# Designing an antibody against a PqqD family protein

The surface this antibody covers is built mostly from beta strands, with a positively charged loop and part of a helix alongside. It belongs to a PqqD family protein from Nocardiaceae.

Target sequence: MQLRSQDLAVSQLDDETVLLDLRKSSYISIKGSGVELVRLLSDNRSETDLVSALVAKFDVGEAQAATDVRQFLDGMRDRGLLDE

Starting antibody Fv: VH: QVQLQESGPGLVKPSETLSLTCTVSGGSISAGVLLVGWIRQPPGKGLEWIGSIYLNGIKEYNPSLKSRVTISVDTSKNQFSLKMNSMTAADTAVYYCARDRRPRSPAEKFEGSISFTYWGQGTLVTVSS VL: QSALTQPPSVSGAPGQRVAISCTGSSANIGKGYGTHWYQQLPRTAPKLLIYGNNKRASGVPDRFSGSQSGTSASLVITGLQPEDEADYFCQSWDSSLLEVVFGTGTKVTVL

The predicted pose of the binder on its target:
């Protein structure tokens, strides 16, 4: 899975990642571990890849990382922001 | 505090090109999602959107004006330009530049829609021979 | 030109309630992405008043409120003050035309 390739702009603004959804003229501002997940999703990644990256970078338990990744991906899917 | 200032000629001859500049001060050019929007208002009339530049340099234009409008940015100077070709008397208006403010939020995720939060004072452009 | 319809004028006495309608379509207001409101005092630039249907911009008194339902939006001013005499414009995004659209504008007169 990766970020939608069309009509989506992504930028870093200070400690936040901003996603502009050009189809809706709306945006999402993301902080925390979601910043790393958006960065990784610039390329095709598995859910396992994302969990492993959070565990390595944030010193978080694997069960908690899996929960955080699942919630993040569900939020992105609900908004139509993923190509799968 | 973000401030915007329009500059350019107040008088343009018919068929010539309007060239306006918007200078942004008091904030980073990358602080918003909308970098600049151009809006005009004919005397005694309503607001008409001309076009906008968004983050990553993406541009959208009013479809009825698109064929004669170009919007550009010089990020090194925090300056935005509007060029409009083939001016007519119908183009006489006050021209504004505007941009959004991305609100601060303690939440890890915040959603919003784009609005025109900061406006310049406007500059009157008259098209007359 | 404008795709959003507003009444040309409304009036009220100081302390009264006035409401300004903004009527659009399923392609703009009806998408629910956010309708915004601007106040324009005489000979000044517009000022953001309400954003995202119902959120007040910084420094805007709580006597101003906005709402959206179906293909229409509304701005309500309670406790009308003399300084509220201005033009008011709604604004939305049109997903069909991919453009910013403004309302026709409403002059509020304080009697």
């Amino acid at each position: 899975m990766q970020l939608r390739s069309q009509d989506l702009a992504v930028s870093q603004l200070d400690d936040e990642t901003v996603l502009l959804d050009l189809r809706k003229s709306s945006y999402i501002s993301i902080k925390g571990s979601g910043v790393e997940l958006v960065r990784l999703l610039s390329d095709n990644r598995s859910e396992t890849d994302l969990v492993s990256a959070l565990v390595a970078k944030f010193d978080v338990g694997e069960a908690q990382a899996a929960t955080d990744v699942r919630q993040f991906l569900d939020g992105m899917r609900d908004r139509g922001l993923l190509d799968e | 505090q973000v401030q915007l200032q329009e500059s350019g000629p107040g008088l343009v001859k018919p068929s010539e090109t309007l060239s306006l500049t918007c200078t942004v001060s008091g904030g980073s050019i990358s602080a918003g999602v909308l970098l600049v929007g151009w809006i005009r208002q004919p005397p005694g009339k309503g607001l008409e959107w001309i076009g906008s530049i968004y983050l990553n340099g993406i541009k959208e234009y009013n479809p009825s004006l698109k064929s004669r409008v170009t919007i550009s940015v010089d990020t090194s100077k925090n300056q935005f330009s509007l060029k409009m070709n083939s001016m007519t008397a119908a183009d006489t208006a006050v021209y504004y530049c505007a941009r959004d403010r991305r609100p601060r939020s303690p939440a890890e995720k915040f959603e919003g829609s784009i609005s025109f939060t900061y406006w310049g004072q406007g500059t009157l452009v008259t098209v007359s021979s | 030109q404008s795709a959003l319809t507003q009444p040309p004028s409304v009036s009220g006495a100081p302390g009264q309630r006035v409401a300004i309608s903004c009527t659009g379509s399923s392609a703009n207001i009806g998408k629910g992405y956010g309708t915004h409101w601007y106040q324009q005092l005489p000979r000044t630039a517009p000022k953001l008043l309400i954003y995202g249907n119902n959120k007040r911009a910084s420094g805007v008194p709580d006597r101003f409120s906005g709402s959206q339902s179906g293909t229409s939006a509304s701005l309500v001013i309670t406790g009308l003050q003399p300084e509220d005499e201005a033009d008011y414009f709604c604004q939305s995004w049109d997903s069909s035309l991919l453009e910013v659209v403004f309302g026709t504008g409403t002059k509020v007169t304080v009697l």

All structures and binding outcomes here are computed, not measured. Binder residues are marked heavy or light and numbered sequentially along each chain, without an antibody numbering scheme.

At the start, heavy CDR3 pairs backbone to backbone with target Tyr27, Ser29 and Lys31. Heavy CDR1 and CDR2 gather around target Leu20, while the light chain meets target Lys24 and Ser25. Each step mutates the reference, the best design so far, and is judged against it.

## 1. Heavy Ile114Arg

Could this mutation cost the binder some of its grip?

Prediction: Yes, the modelled grip loosens greatly, and the reference stays. Heavy Ile114 rests against target Leu20 and Ser25. The arginine variant cannot be placed reliably, but a long, charged side chain plausibly suits this partly nonpolar site poorly.

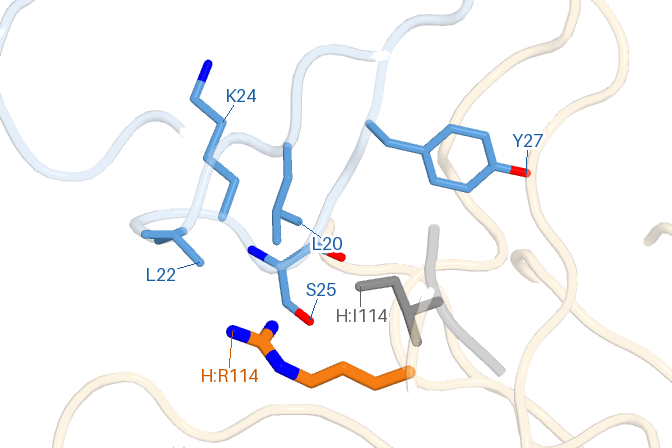
Heavy Ile114Arg is overlaid on the reference pose, old side chain gray and new orange, with target Leu20, Leu22, Lys24, Ser25 and Tyr27 in blue. Here and below, any dashes link polar atoms that lie close in one sampled model; the text counts only contacts that most of the models share.

## 2. Heavy Ser30Asn/Val33Thr/Gly112Gln

Would skipping this combination mean missing a better binder?

Prediction: No, drop it; expected binding declines sharply. Heavy Thr33, more polar than valine, gives up packing against target Leu20 and Tyr27, and heavy Asn30 loses a glancing contact with target Leu13. Heavy Gln112 keeps the backbone bond to target Tyr27 and adds packing there. Lost nonpolar contact may matter, but no single mutation can be blamed.

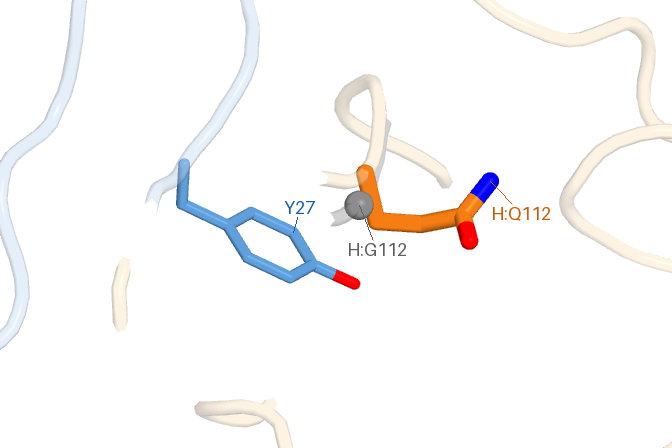
Heavy Gly112Gln appears beside target Tyr27.

## 3. Heavy Gly32Arg/Gly112Thr/Ser113Gly

Are these mutations tolerated without loss of affinity?

Prediction: No, much of the computed affinity is lost. In the unchanged reference, heavy Gly32 grazes target Leu13, heavy Gly112 bonds to the target Tyr27 backbone, and heavy Ser113 skims that same strand. The variant has no dependable pose, so the cause remains open.

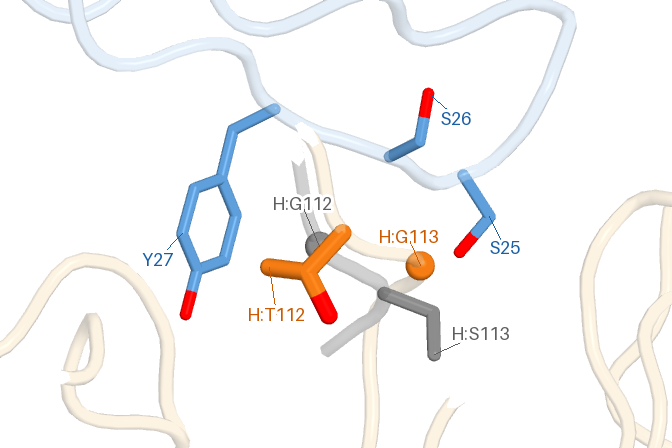
Heavy Gly112Thr/Ser113Gly is shown with target Ser25, Ser26 and Tyr27.

## 4. Heavy Glu108Leu

Is this variant a stronger binder?

Prediction: No, it is modelled as far weaker, so glutamate stays. Heavy Glu108 pairs with target Lys31 backbone to backbone, which leucine could also do in principle. The variant's placement is uncertain, and the contacts do not explain the loss.

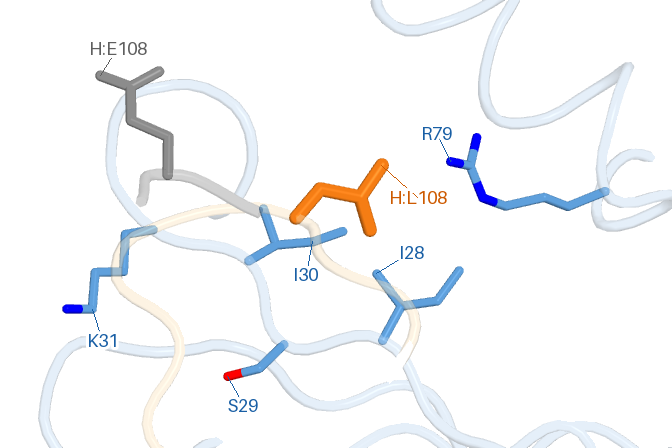
Heavy Glu108Leu is overlaid on the reference pose near target Ile28, Ser29, Ile30, Lys31 and Arg79.

## 5. Light Ser95Thr

Does this mutation leave the binder worse than the reference?

Prediction: No, it is expected to bind about the same, and serine is retained. Both small hydroxyl residues only brush target Arg23 from light CDR3, so the extra methyl group probably has little to act on.

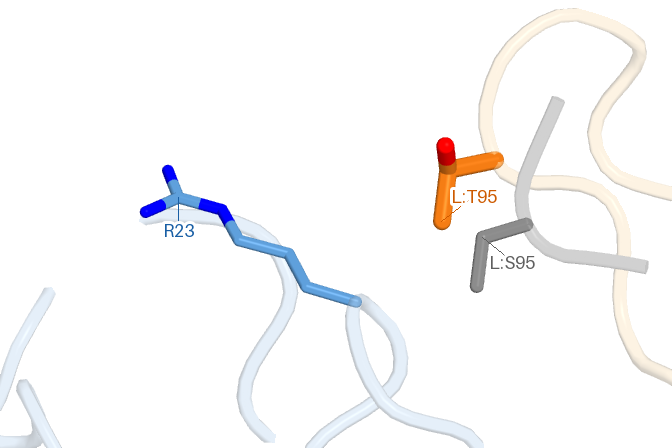
Light Ser95Thr appears with target Arg23.

## 6. Heavy Ala107Val

Might this mutation loosen the binder's hold?

Prediction: Yes, the computed hold weakens, so alanine stays. Either residue makes only marginal contact with target Lys31. Elsewhere, heavy Leu34 replaces heavy Val33 against target Leu20 and Tyr27, heavy Leu55 leaves target Leu20, and heavy Arg104 gains a salt bridge to target Glu16. The branched valine may act indirectly, by shifting the loops.

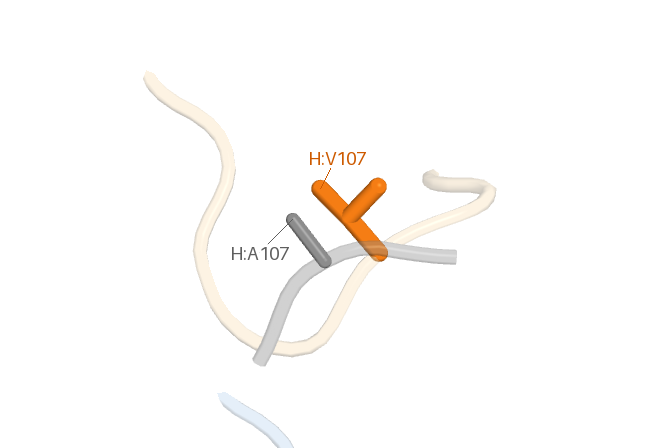
Heavy Ala107Val is shown with no target residue close enough to draw.

## 7. Heavy Gly112Val

Would leaving this variant out mean overlooking a better binder?

Prediction: No, leave it out; predicted binding falls steeply. Heavy Gly112 pairs with the backbone of target Tyr27, and the valine variant yields no trustworthy pose. This particular version of the loop may depend on glycine's flexibility to settle against the strand.

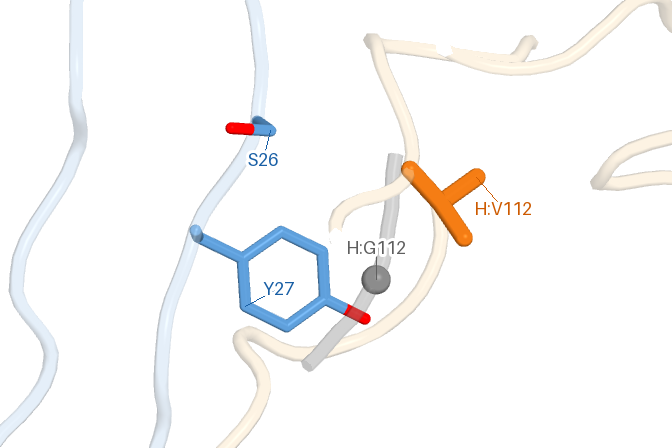
Heavy Gly112Val is overlaid on the reference pose beside target Ser26 and Tyr27.

## 8. Heavy Phe110Tyr

Can the binder take this mutation without losing affinity?

Prediction: Yes, and modelled affinity even improves, making this the new reference. Like phenylalanine, heavy Tyr110 lies against target Tyr27 and pairs with the backbone of target Ser29. It adds a hydrogen bond to target Glu16 and packing against target Ser29, although heavy Glu111 stops packing against target Arg79. The gain plausibly comes from offering a hydroxyl to a nearby carboxylate while keeping the ring.

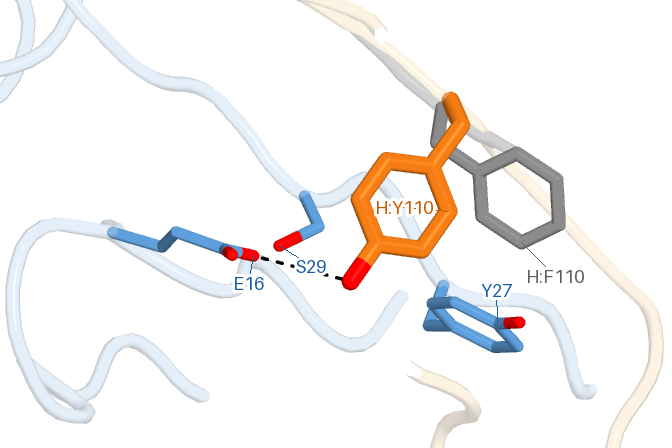
Heavy Phe110Tyr is shown among target Glu16, Tyr27 and Ser29.

## 9. Heavy Gly57Glu/Pro103Glu/Lys109Leu

Does this combination make a stronger binder?

Prediction: Yes, it is computed to be far stronger and becomes the reference. Heavy Lys109 touches target Ile28 but holds its positive charge near target Arg79. Leucine removes that likely repulsion and nestles against target Ile28, Gly75 and Arg79. Heavy Glu103 makes a backbone hydrogen bond to target Tyr27, which proline only grazes, while heavy position 57 has no stable contact before or after.

Heavy Glu111 also gains a salt bridge to target Lys24, though heavy Tyr110 loses its added contacts from step 8. Leucine offers an attractive explanation, but none of the three mutations is tested alone.

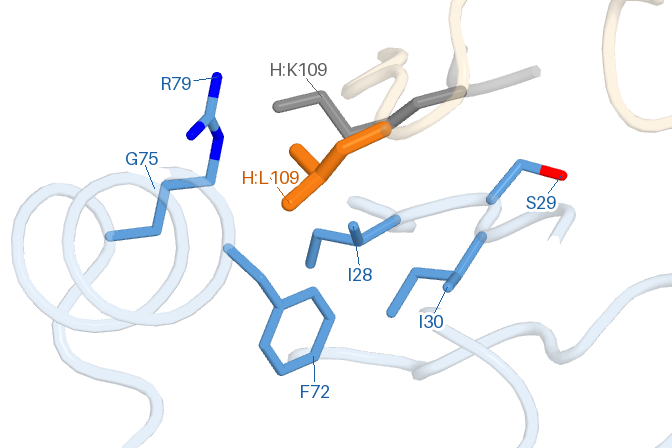
Heavy Lys109Leu appears with target Ile28, Ser29, Ile30, Phe72, Gly75 and Arg79.

## 10. Heavy Arg102Trp

Is this variant a worse binder than the reference?

Prediction: Yes, it is expected to bind worse, so arginine stays. Heavy Arg102 forms a salt bridge with target Glu16 and leans on target Tyr27. Tryptophan spreads across target Leu13, Glu16, Val18 and Tyr27 but cannot pair charges, and heavy Glu103 loses its backbone bond. Broader packing apparently fails to repay these polar losses.

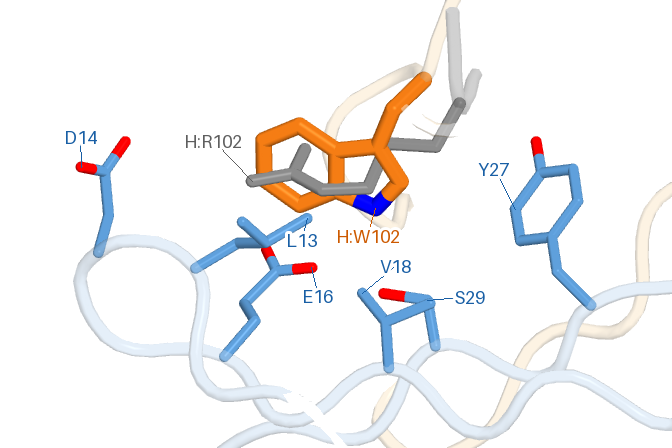
Heavy Arg102Trp is shown with target Leu13, Asp14, Glu16, Val18, Tyr27 and Ser29.

## 11. Heavy Leu55Phe/Tyr110His/Ile114Leu

Could these mutations weaken the grip?

Prediction: No, the modelled grip stays much as before, and the reference stands. Heavy Phe55 adds contact with target Val18, and heavy Leu114 adds target Leu20 and Tyr27. Heavy His110 keeps the backbone bond to target Ser29 but no longer rests on target Tyr27. Gains and losses may cancel, or each may be small.

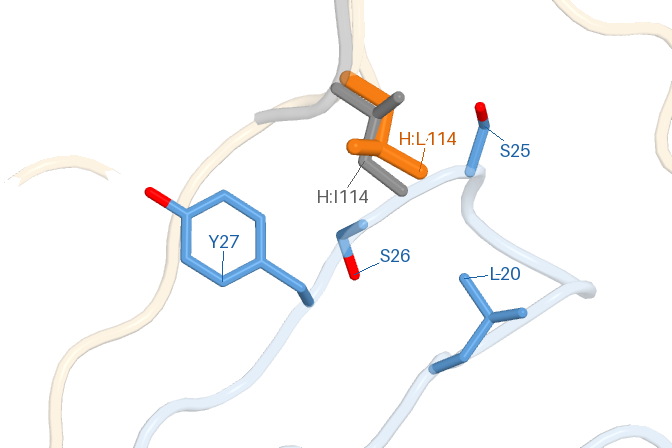
Heavy Ile114Leu appears with target Leu20, Ser25, Ser26 and Tyr27.

## 12. Heavy Leu34Ile

Would setting this variant aside mean losing a better binder?

Prediction: No, computed binding is about the same, and leucine remains. Both isomers sit against target Tyr27 from heavy CDR1. Although some contacts shift elsewhere, either nonpolar shape seems adequate beside that ring.

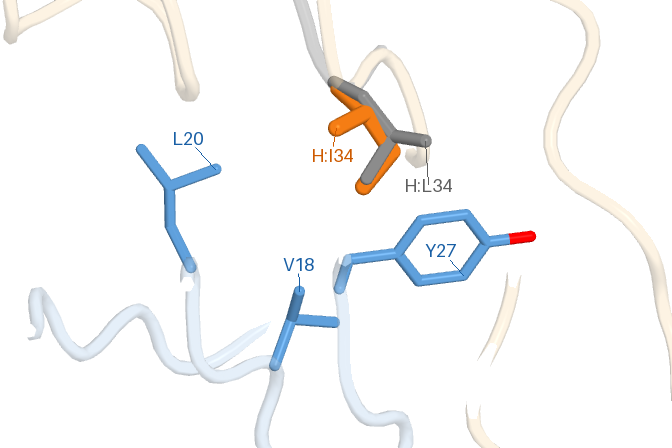
Heavy Leu34Ile is shown near target Val18, Leu20 and Tyr27.

## 13. Heavy Leu55Phe

Is this mutation tolerated on its own?

Prediction: Yes, with expected affinity essentially unchanged, though it is not carried forward. From heavy CDR2, both leucine and phenylalanine cover target Ser11 and Leu20. The larger ring appears to do the same hydrophobic job.

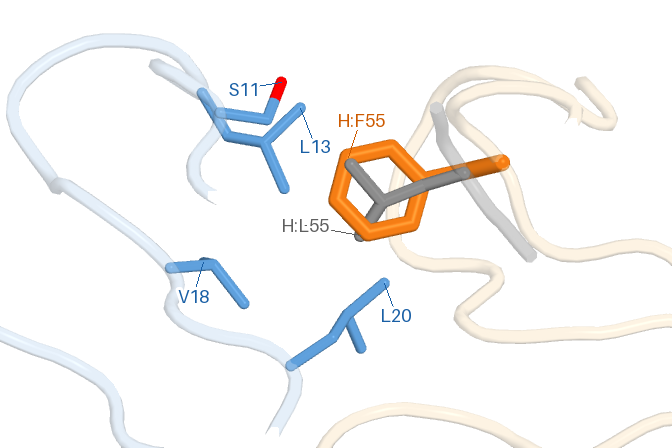
Heavy Leu55Phe appears with target Ser11, Leu13, Val18 and Leu20.

## 14. Heavy Gly112Val

Does this mutation make the current reference a stronger binder?

Prediction: No, it is modelled to bind about as well, and glycine is kept. Heavy Val112 preserves the backbone bond to target Tyr27 and packs against that residue, while heavy Tyr110 ceases to. The contrast with step 7 suggests that the mutations adopted since then help the loop accommodate valine. A mutation's effect can depend on its background.

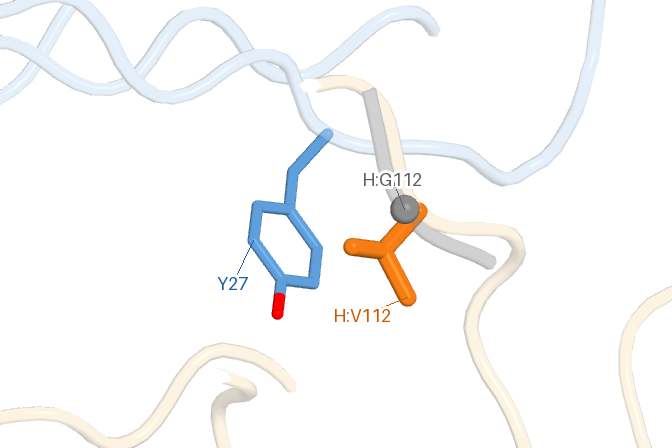
Heavy Gly112Val is shown beside target Tyr27.

## 15. Heavy Tyr110Val

Does the binder fall behind the reference after this mutation?

Prediction: Yes, computed binding is far worse, so tyrosine stays. Heavy Val110 retains the backbone bond to target Ser29 but loses contact with target Tyr27. That contact also disappears harmlessly in steps 11, 12 and 14, so wider disturbance is a likelier cause: heavy Leu109 leaves target Gly75 and Arg79, and heavy Glu111 loses its bridge to target Lys24.

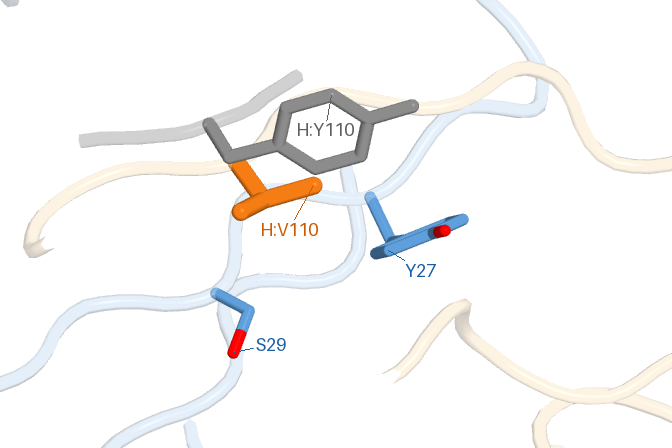
Heavy Tyr110Val appears with target Tyr27 and Ser29.

## 16. Heavy Ile114Val

Could this mutation cost the binder some of its hold?

Prediction: No, the expected hold is about as before, and isoleucine remains. Valine, one carbon smaller, keeps the backbone bond to target Ser25 and the packing against target Ser25 and Ser26. Together with steps 1 and 11, this suggests that nonpolar character matters more here than exact shape.

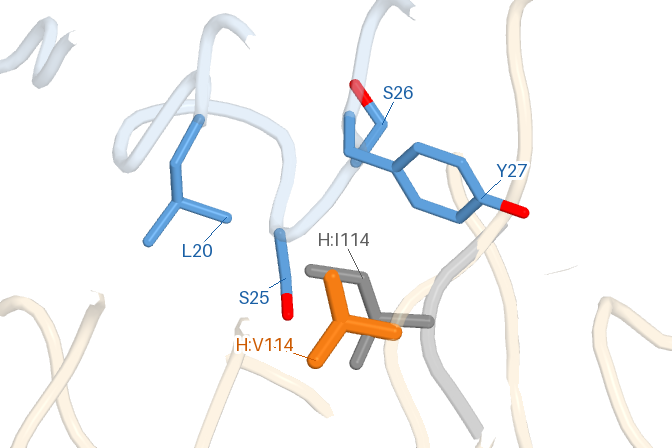
Heavy Ile114Val is shown with target Leu20, Ser25, Ser26 and Tyr27.

## 17. Heavy Ser105Val

Would dropping this variant mean missing a better binder?

Prediction: No, drop it; modelled binding declines. Both residues make a backbone hydrogen bond to target Lys31, so the local contact does not explain the result. More distant losses may contribute, including heavy Ile58 against target Leu22 and heavy Leu109 against target Gly75.

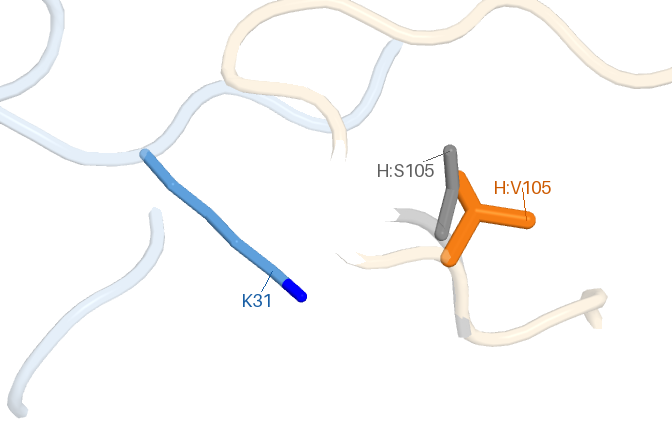
Heavy Ser105Val appears beside target Lys31.

## What this target wants from a binder

The best design comes from step 9. It carries heavy Gly57Glu/Pro103Glu/Lys109Leu/Phe110Tyr and is predicted to bind far better than the start, with a confidently modelled interface.

Final sequence: VH: QVQLQESGPGLVKPSETLSLTCTVSGGSISAGVLLVGWIRQPPGKGLEWIGSIYLNEIKEYNPSLKSRVTISVDTSKNQFSLKMNSMTAADTAVYYCARDRRERSPAELYEGSISFTYWGQGTLVTVSS VL: QSALTQPPSVSGAPGQRVAISCTGSSANIGKGYGTHWYQQLPRTAPKLLIYGNNKRASGVPDRFSGSQSGTSASLVITGLQPEDEADYFCQSWDSSLLEVVFGTGTKVTVL

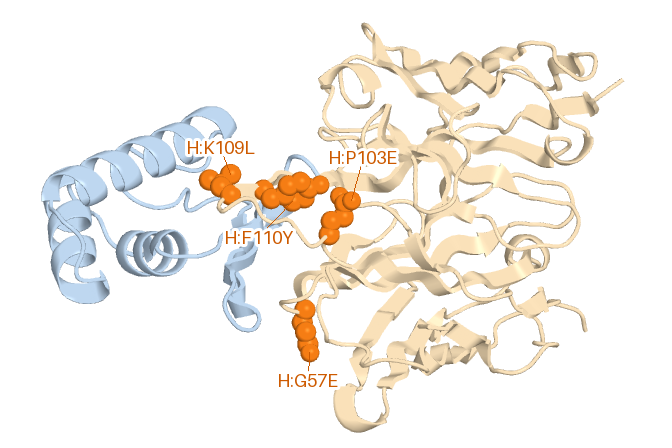
The whole final complex shows the target in pale blue, the binder in pale orange, and side chains that differ from the start as orange spheres.

The predictions favor a heavy CDR3 that runs along the target's strand, with heavy positions 108, 110, 112 and 114 bonding to the backbones of target Lys31, Ser29, Tyr27 and Ser25. They favor a ring at heavy 110, with tyrosine ahead of phenylalanine, and an aliphatic side chain at heavy 114. Leucine at heavy 109, facing the target's helix, is supported as part of a set with glutamates at heavy 57 and 103.

Complementary charges flank this core: heavy Arg102 meets target Glu16, and heavy Glu111 meets target Lys24 and Arg79. Heavy 34, 54, 55 and 58 supply hydrophobic packing, with some freedom of shape at the first two, while light Tyr33, Trp93 and Ser95 hold the target's charged loop.

The predictions argue against arginine at heavy 114, tryptophan at heavy 102, leucine at heavy 108, and valine at heavy 105, 107 or 110. Glycine is the safer choice at heavy 112, where valine is tolerated only in the improved background.